# Designing a minibinder against a DUF6884 protein

The target, a DUF6884 domain-containing protein from Flavobacteriales: MLAYCTYCSAKKTHSEELLPAIDLYKSERITAVFNLAKTECRRFLILSGKLGVIEPYQKIDYYDHLLKPSEVDGHAELVASQLKEKKISQLVFFMNSITHDKNIKPYADCIIKAAAKSQISIEFRDAPFSD

The starting design, a helical minibinder of 94 residues: SALRLLEMVRAFLEKNGFGEIAELIPEYEEELAKAMEEGEDKATAEEIMYEIAGVIREYLLARASSEEERQRAIAEAAAYSEELQRMTREFWAQ

Predicted complex (target, then binder):
Amino acid sequence: MLAYCTYCSAKKTHSEELLPAIDLYKSERITAVFNLAKTECRRFLILSGKLGVIEPYQKIDYYDHLLKPSEVDGHAELVASQLKEKKISQLVFFMNSITHDKNIKPYADCIIKAAAKSQISIEFRDAPFSD
Amino acid sequence: SALRLLEMVRAFLEKNGFGEIAELIPEYEEELAKAMEEGEDKATAEEIMYEIAGVIREYLLARASSEEERQRAIAEAAAYSEELQRMTREFWAQ
């Protein structure tokens, strides 16, 4: 199936309880891509720097981890496995410009490698909002 | 079993006036039964629900005759898709 996907955000809701991923991340970008996916009846996935690809209603703990370049290969293996298990065949990945935020590059590199490892077609689109 | 989820979806489709779409359920039941033998029933059920949501969306859009009706059809289709996803999540949470 086709999924819309975007990366997580550094800004998060602090909570001692597990939160749905969509409620944890404080990002207009993530909310806008999620709403676009709902409007088009598409699956939506969030690329976490810690957990791989996760579902919007998946309950997760607060975490503070930025995906590092050295972690990309191992994280891409995890993400490829998750995408295969979820029967994803196409991704549309929404992102902001790496020129304006270098911290996006490991996430873009990760999803490219994961898509290649799982033989999934990937398309990149500009995200509707910036963090 | 996962086939019970499709019976719930059949009832949901009939209740909401999607009787023609409910006629697809026997084919999905056959597909899901094969996936159960391979341990892929959850992923296959999730895929089926997005496919059904797409069919609902096409059905509603085909009946829209104005931009206002089109926007309502998009909103209704999204709401039906969300309900199918919720039913699926709750089924596997048990």
């Amino acid at each position: 199936m086709l999924a819309y996907c975007t990366y997580c955000s550094a800004k998060k809701t602090h909570s001692e309880e597990l939160l749905p991923a969509i409620d944890l991340y404080k990002s207009e970008r993530i909310t806008a891509v999620f709403n676009l996916a709902k409007t088009e009846c598409r699956r939506f996935l969030i690329l976490s720097g810690k957990l791989g690809v996760i579902e919007p209603y998946q309950k997760i703990d607060y975490y503070d981890h930025l995906l590092k370049p050295s972690e990309v290969d191992g994280h891409a293996e995890l993400v490829a496995s998750q995408l295969k298990e979820k029967k994803i065949s196409q991704l549309v990945f929404f992102m902001n410009s790496i020129t304006h935020d270098k911290n996006i590059k490991p996430y873009a590199d990760c999803i490219i490698k994961a898509a290649a490892k799982s033989q999934i077609s990937i398309e990149f689109r500009d995200a509707p909002f910036s963090d | 079993s996962a086939l019970r989820l499709l019976e719930m979806v059949r009832a949901f489709l009939e209740k909401n006036g999607f009787g023609e779409i409910a006629e697809l359920i026997p084919e999905y039941e056959e597909e899901l039964a094969k996936a159960m033998e391979e341990g892929e029933d959850k992923a296959t059920a999730e895929e089926i629900m997005y496919e059904i949501a797409g069919v609902i969306r096409e059905y509603l859009l085909a009946r829209a005759s104005s931009e206002e009706e089109r926007q309502r059809a998009i909103a209704e289709a999204a709401a039906y898709s969300e309900e199918l996803q919720r039913m699926t999540r709750e089924f596997w949470a048990q």

The site comprised target K38, T39 and E40 in a helix, the following loop of C41, R42 and R43, and the nearby M1, Y57, E85 and K87. The binder presented helices 3 and 4 to this surface. All structures and changes in binding were computed, and none was confirmed by measurement. In each round, a script made substitutions in the best binder so far, called the template.

## The scaffold and the edge of helix 4

Round 1 introduced M8E, L24E, E67P and Q71K, at positions with no steady target contact. With these substitutions, affinity was predicted to increase, and the variant became the template. The new residues also stayed clear of the target, so contacts did not explain the gain. Proline can suit the beginning of a helix, but E67P was never tested alone.

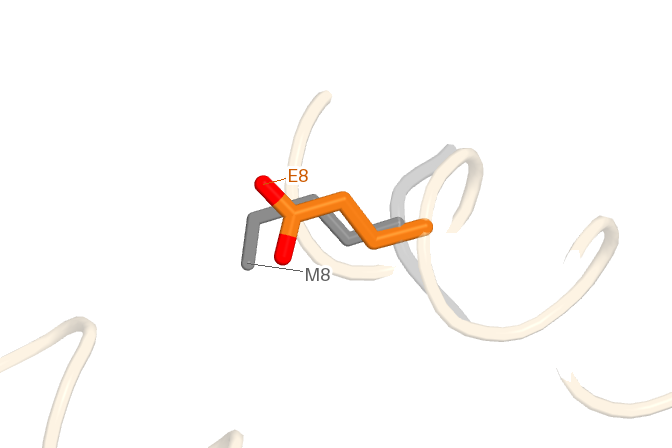
M8E, with the old side chain gray and the new one orange; target residues, blue in other close-ups, are too distant to be drawn. The close-ups each come from a single predicted structure, whose polar contacts are dashed; the description keeps to bonds found in a majority of the models.

Round 2 paired I74L with R89K. Binder I74 grazed target T39, while R89 rested against target Y57. The pair was predicted to compromise affinity severely and was discarded. No reliable binding arrangement emerged. Lysine keeps arginine's charge but lacks its flat guanidinium group, which may have suited the tyrosine ring.

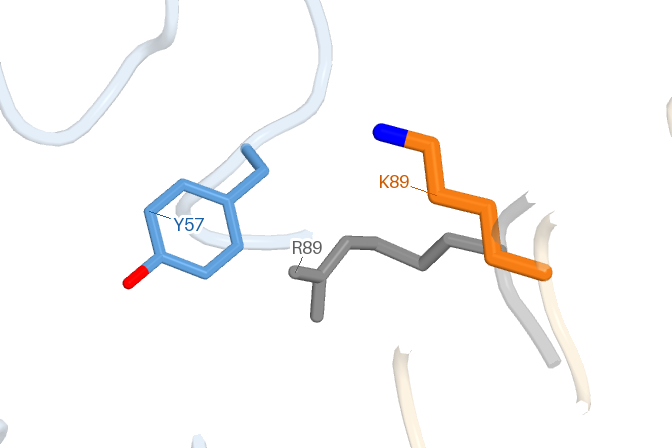
R89K beside target Y57.

## Around target M1 and R43

Round 3 combined T44E, E46I, I74T and A77R. Binder E46 formed a salt bridge with target R43, while T44, I74 and A77 brushed target K87, T39 and C41, respectively. The variant was predicted to bind far less tightly than the template, which was retained. It could not be placed with confidence. Isoleucine cannot form a salt bridge, and arginine may have crowded target C41.

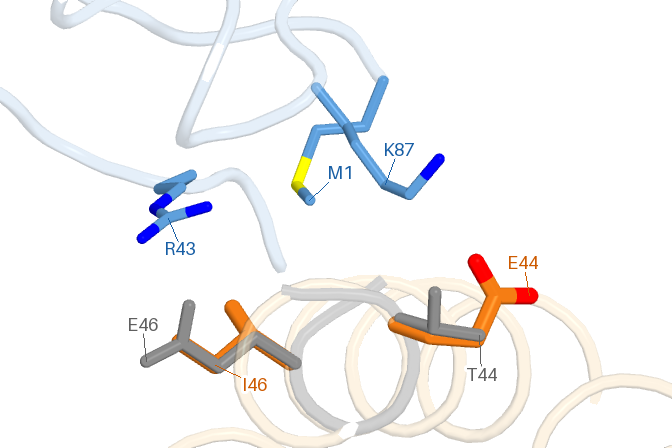
E46I and T44E, overlaid on the template's pose, with target M1, R43 and K87.

Round 4 tried E46F, E47I and I74M, replacing the partners of target R43, M1 and, marginally, T39. Carrying these, the modelled complex appeared far less stable, so the template stood. Its geometry was uncertain. Exchanging two glutamates for hydrophobic residues plausibly weakened attraction to this basic patch.

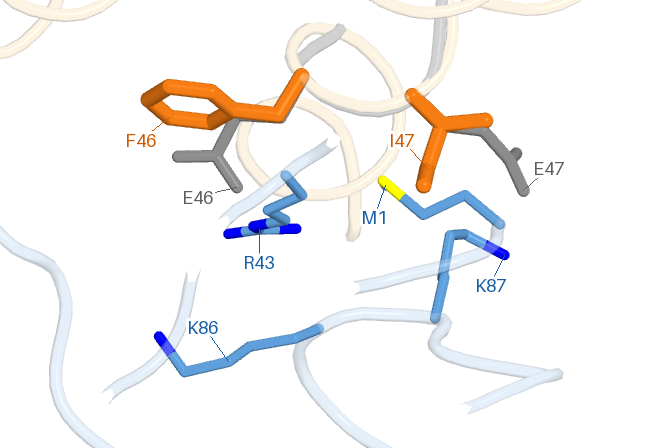
E47I and E46F, overlaid on the template's pose, with target M1, R43, K86 and K87.

Round 5 made E46W and R89F, altering the bridge to target R43 and the contact with target Y57. Affinity was expected to fall sharply, and neither was kept. No dependable pose was found. Aromatic rings can stack against arginine and tyrosine, but here they apparently did not replace what the charged residues supplied.

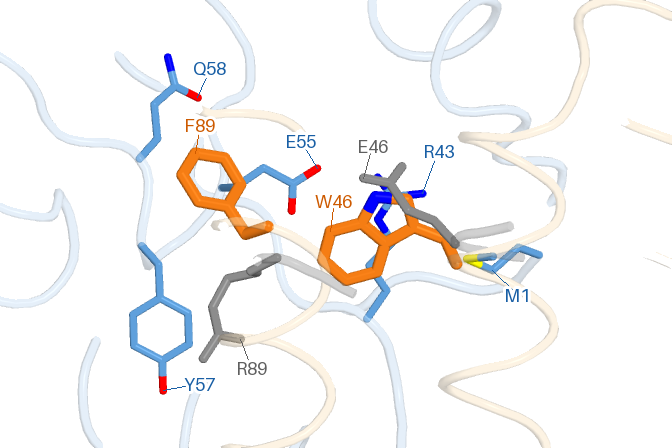
R89F and E46W with target residues including M1, R43 and Y57.

Round 6 brought together E46I, E47R, A78V and S81A. The glutamates met target R43 and M1, A78 skimmed target K38, T39 and C41, and S81 lay against that cysteine. The set was predicted to impair affinity greatly and was dropped. Placement was unresolved, but removing two negative charges and adding a positive one near target R43 probably hurt.

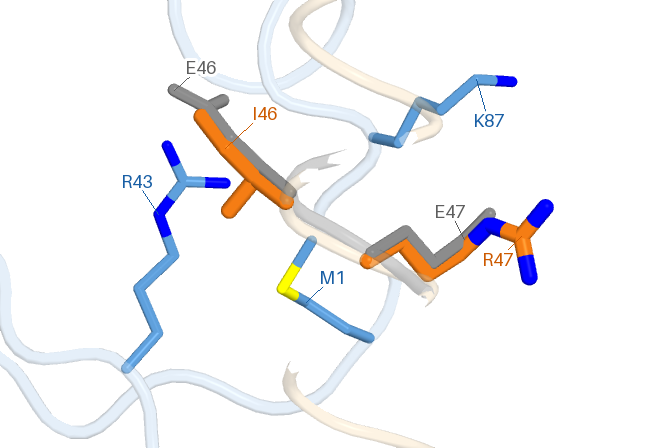
E47R and E46I, overlaid on the template's pose, with target M1, R43 and K87.

## Along helices 3 and 4

Round 7 tested D41E and W92F, where neither original residue touched the target steadily. This variant was predicted to bind more tightly than the template and replaced it. Neither new residue gained a steady contact, so any benefit was presumably indirect. Glutamate favors helices more than aspartate does, though its effect could not be separated from that of W92F.

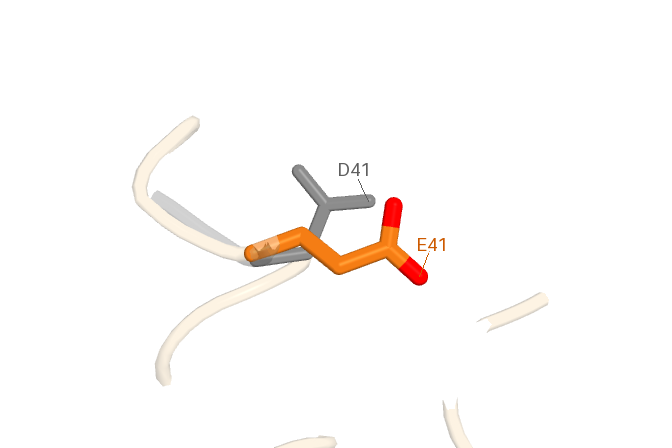
D41E, with no target residue near enough to draw.

Round 8 introduced E40D, E47Y and Y50F. Binder E40 formed a salt bridge with target K87, E47 met target M1, and Y50 nestled against target M1, R42 and R43. With these changes, the computed complex appeared much less stable and was set aside. The binder had moved: D40 touched target I112, Y47 lay among residues including target M95 and I112, and F50 reached target M95 and F124 through D126. A more hydrophobic face may have favored this other patch.

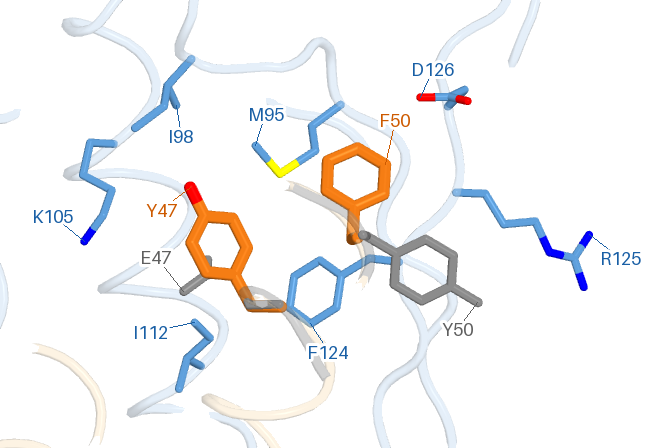
Y50F and E47Y, with the template overlaid on the variant's pose, near target M95, K105, I112 and F124.

## Facing target K38 through R42

Round 9 made A2Y, G19D, R72K and A78V. Only A78 had reached the target, lightly, at K38, T39 and C41. Affinity was predicted to drop steeply, and the template stayed. V78 pressed against target K38 and T39, while target C41 gained contact with binder A53 and lost it with S81. Valine may have nudged the helices out of position; closer packing at one spot need not help the whole interface.

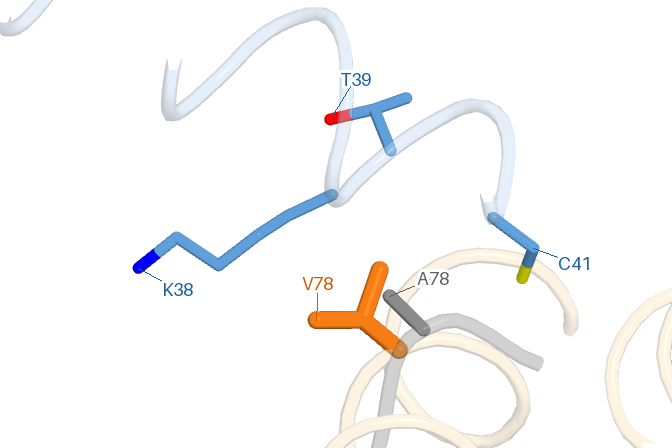
A78V with target K38, T39 and C41.

Round 10 combined T44D, A53Y and A78Y. Binder T44 grazed target K87, and both alanines lay just within reach of target C41. These substitutions were predicted to cost a great deal of affinity and were rejected. No convincing pose emerged, perhaps because two tyrosines could not fit where methyl groups had sat.

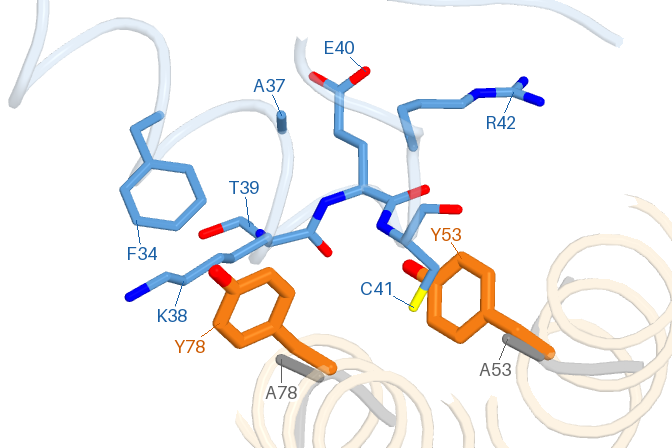
A78Y and A53Y, overlaid on the template's pose, with target F34 and A37 through R42.

Round 11 tried L3F, G19E and G54Q, all at positions without steady target contact. The resulting complex was predicted to hold together more tightly, and all three entered the template. Q54 hydrogen-bonded to the backbone of target E40 and C41 and leaned on target R42, while binder Y50 gained contact with target C41. Glutamine's amide suits exposed backbone where a helix gives way to a loop. Since F3 and E19 made no steady contacts, G54Q was the likeliest contributor, although it was not isolated.

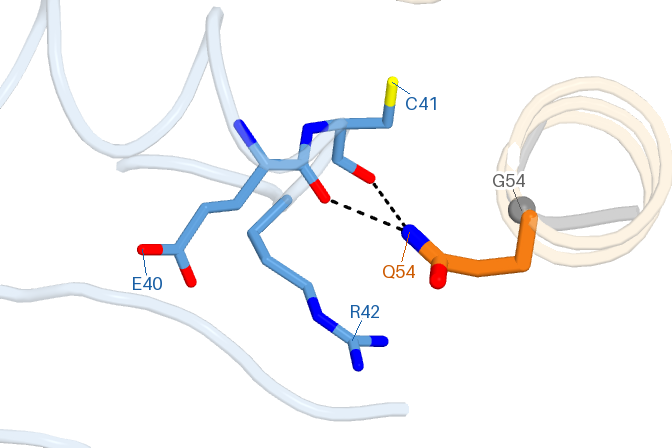
G54Q with target E40, C41 and R42.

Round 12 introduced A43R, Q54N, I74L and A77W. Binder A43 lay against target K87, Q54 held the target backbone, and I74 and A77 brushed target T39 and C41. Carrying these, the modelled complex appeared far less stable and was not pursued. It had no trustworthy pose. Repulsion from target K87, asparagine's shorter reach and tryptophan's bulk were all possible causes.

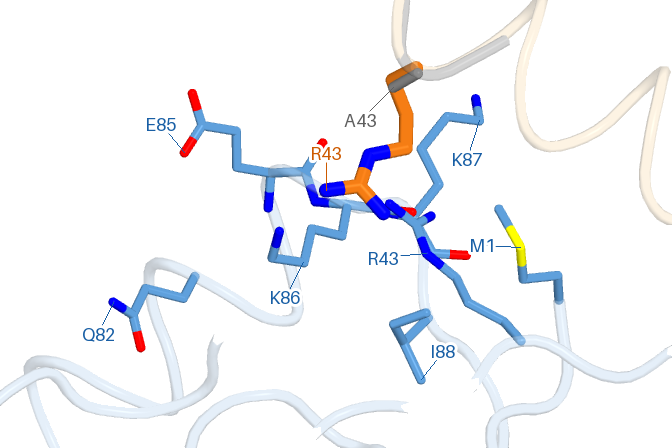
A43R, overlaid on the template's pose, with target residues including M1, R43, E85 and K87.

## The flanks at target K87 and K38

Round 13 paired E40Y with A78S, changing the salt-bridge partner of target K87 and the alanine beside target K38, T39 and C41. Affinity was expected to decrease greatly, so the template was kept. The binder could not be positioned reliably. Serine adds little bulk, making the lost charge a tempting explanation, though a poorly accommodated hydroxyl could also have mattered.

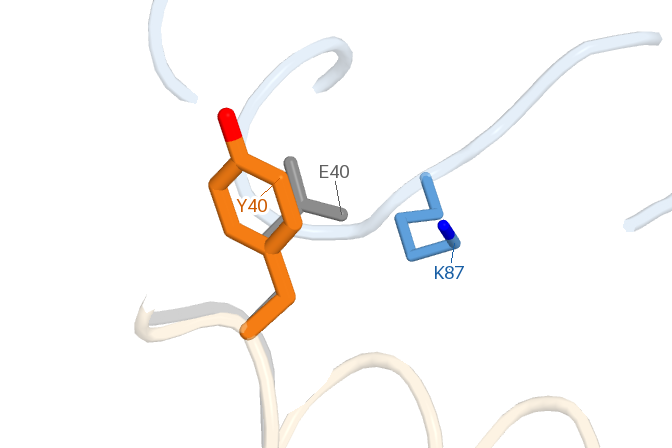
E40Y, overlaid on the template's pose, with target K87.

Round 14 made Y50I, A78D and E82Y. Binder Y50 spanned target M1 and C41 through R43, while E82 and, more loosely, A78 met target K38. The substitutions were predicted to undermine affinity badly and were abandoned. No clear arrangement resulted. Isoleucine probably could not cover the ring's broad footprint, and an acid at position 78 did not rescue the set.

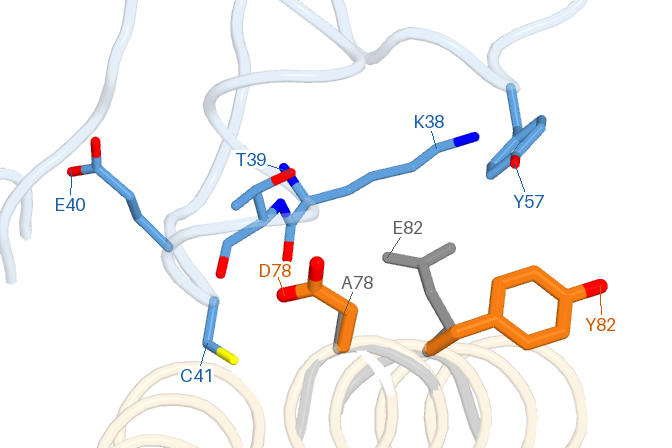
E82Y and A78D, overlaid on the template's pose, with target K38 through C41 and Y57.

Round 15 tested E46Q, Q54N, A78I and R89Q. The original residues respectively bridged to target R43, bonded to its backbone at E40 and C41, skimmed its helix and contacted its Y57. This variant was predicted to bind much less tightly than the template and was dropped. Its placement remained uncertain. Glutamine keeps polarity but not charge, which may have mattered at positions 46 and 89.

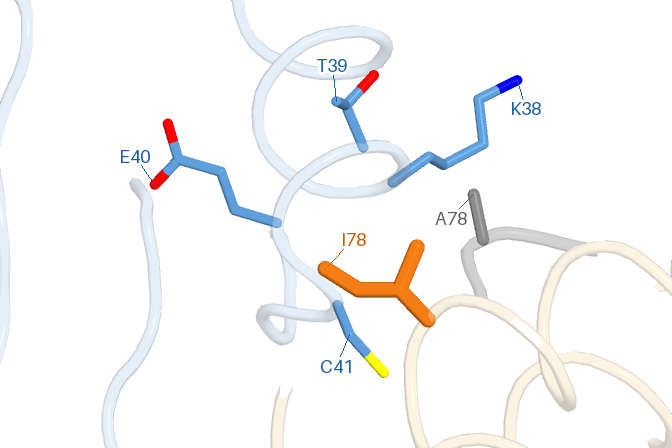
A78I with target K38, T39, E40 and C41.

## The target backbone at E40 and C41

Round 16 combined E40V, Q54F and E82K, replacing the partners of target K87, the E40 to R42 stretch and K38. With these, the computed complex appeared far less stable, leaving the template unchanged. The binder shifted: F54 settled among target M95, I98, A108, I112 and F124, while V40 and K82 made no steady contact. As in round 8, trading polar groups for hydrophobic ones may have drawn it away.

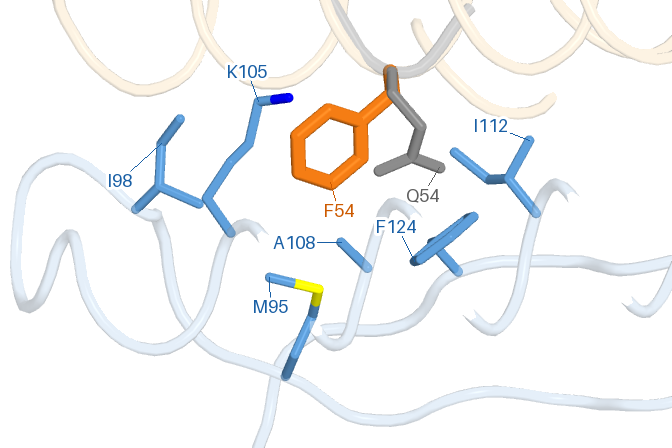
Q54F, with the template overlaid on the variant's pose, near target M95, I98, A108, I112 and F124.

Round 17 introduced A45L, Q54D and R57Q. Binder A45 had no steady contact, whereas Q54 and R57 both engaged target E40 and C41. Affinity was predicted to decline sharply, and none was carried forward. No pose was well supported. Aspartate's short, charged side chain cannot donate hydrogen bonds to backbone carbonyls, and the added acid may have repelled target E40.

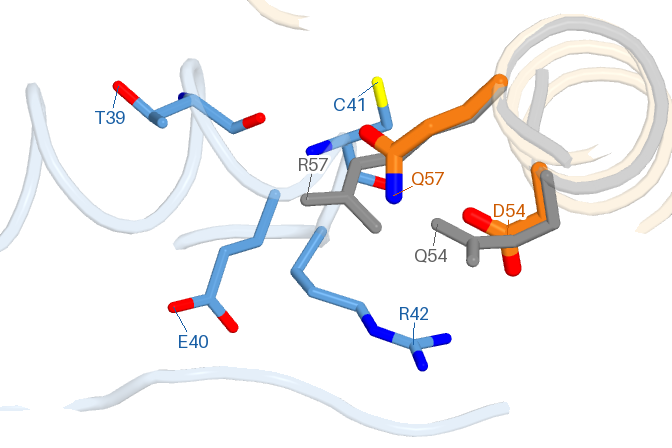
Q54D and R57Q, overlaid on the template's pose, with target T39 through R42.

Round 18 made Q54K and A78G, altering the backbone-bonding glutamine and the alanine beside the target helix. The pair was predicted to weaken affinity greatly and was discarded. K54 made no steady contact, G78 only grazed target K38, and binder Y50 lost target C41. Binder A53 picked up that cysteine, and target K87 gained a hydrogen bond from T44 and a salt bridge from E47. These gains apparently could not offset the lost backbone bonds or glycine's tendency to loosen a helix.

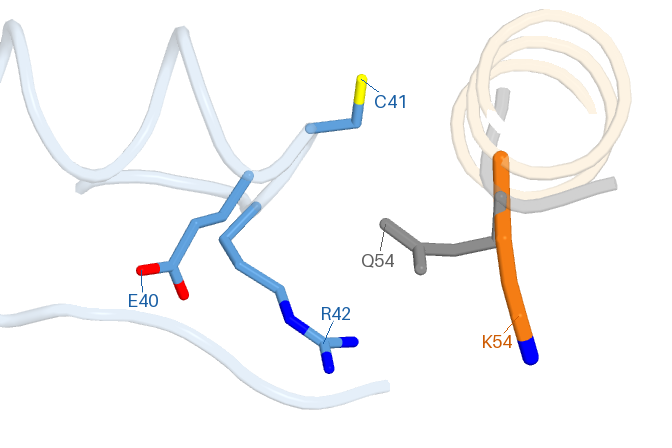
Q54K with target E40, C41 and R42.

## The interface as a whole

The best design came from round 11: SAFRLLEEVRAFLEKNGFEEIAEEIPEYEEELAKAMEEGEEKATAEEIMYEIAQVIREYLLARASSPEERKRAIAEAAAYSEELQRMTREFFAQ

It carried L3F, M8E, G19E, L24E, D41E, G54Q, E67P, Q71K and W92F. It was predicted to bind far better than the starting design, with a confidently modelled interface. Of the new residues, only Q54 touched the target steadily.

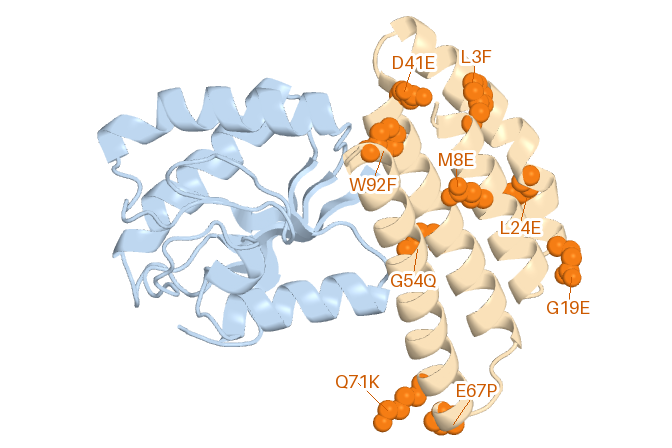
The final complex, with the target pale blue, the binder pale orange and side chains differing from the start as orange spheres.

The predictions favored an interface centered on binder helix 3: a broad tyrosine at 50 across target M1 and C41 through R43, and a glutamine at 54 long enough to hydrogen-bond to the target backbone. Glutamates at binder positions 40 and 46 paired with target K87 and R43. Binder E47 lay against target M1, the small A43 against target K87, and R57 against target E40 and C41. On helix 4, the favored residues were a small serine at 81 by target C41, glutamate at 82 by target K38, and arginine at 89 by target Y57.

The predictions disfavored removing the interface glutamates, making the binding face more hydrophobic, and putting bulky residues at binder positions 43, 53 or 77. Every variant that replaced Q54 or A78 fared much worse, whether the new side chain was larger or smaller. Because substitutions always came in groups, these preferences remain inferences about individual positions. Together, they favored preserving the charged contacts and close-fitting alanines while extending a neutral polar side chain to the target's exposed backbone.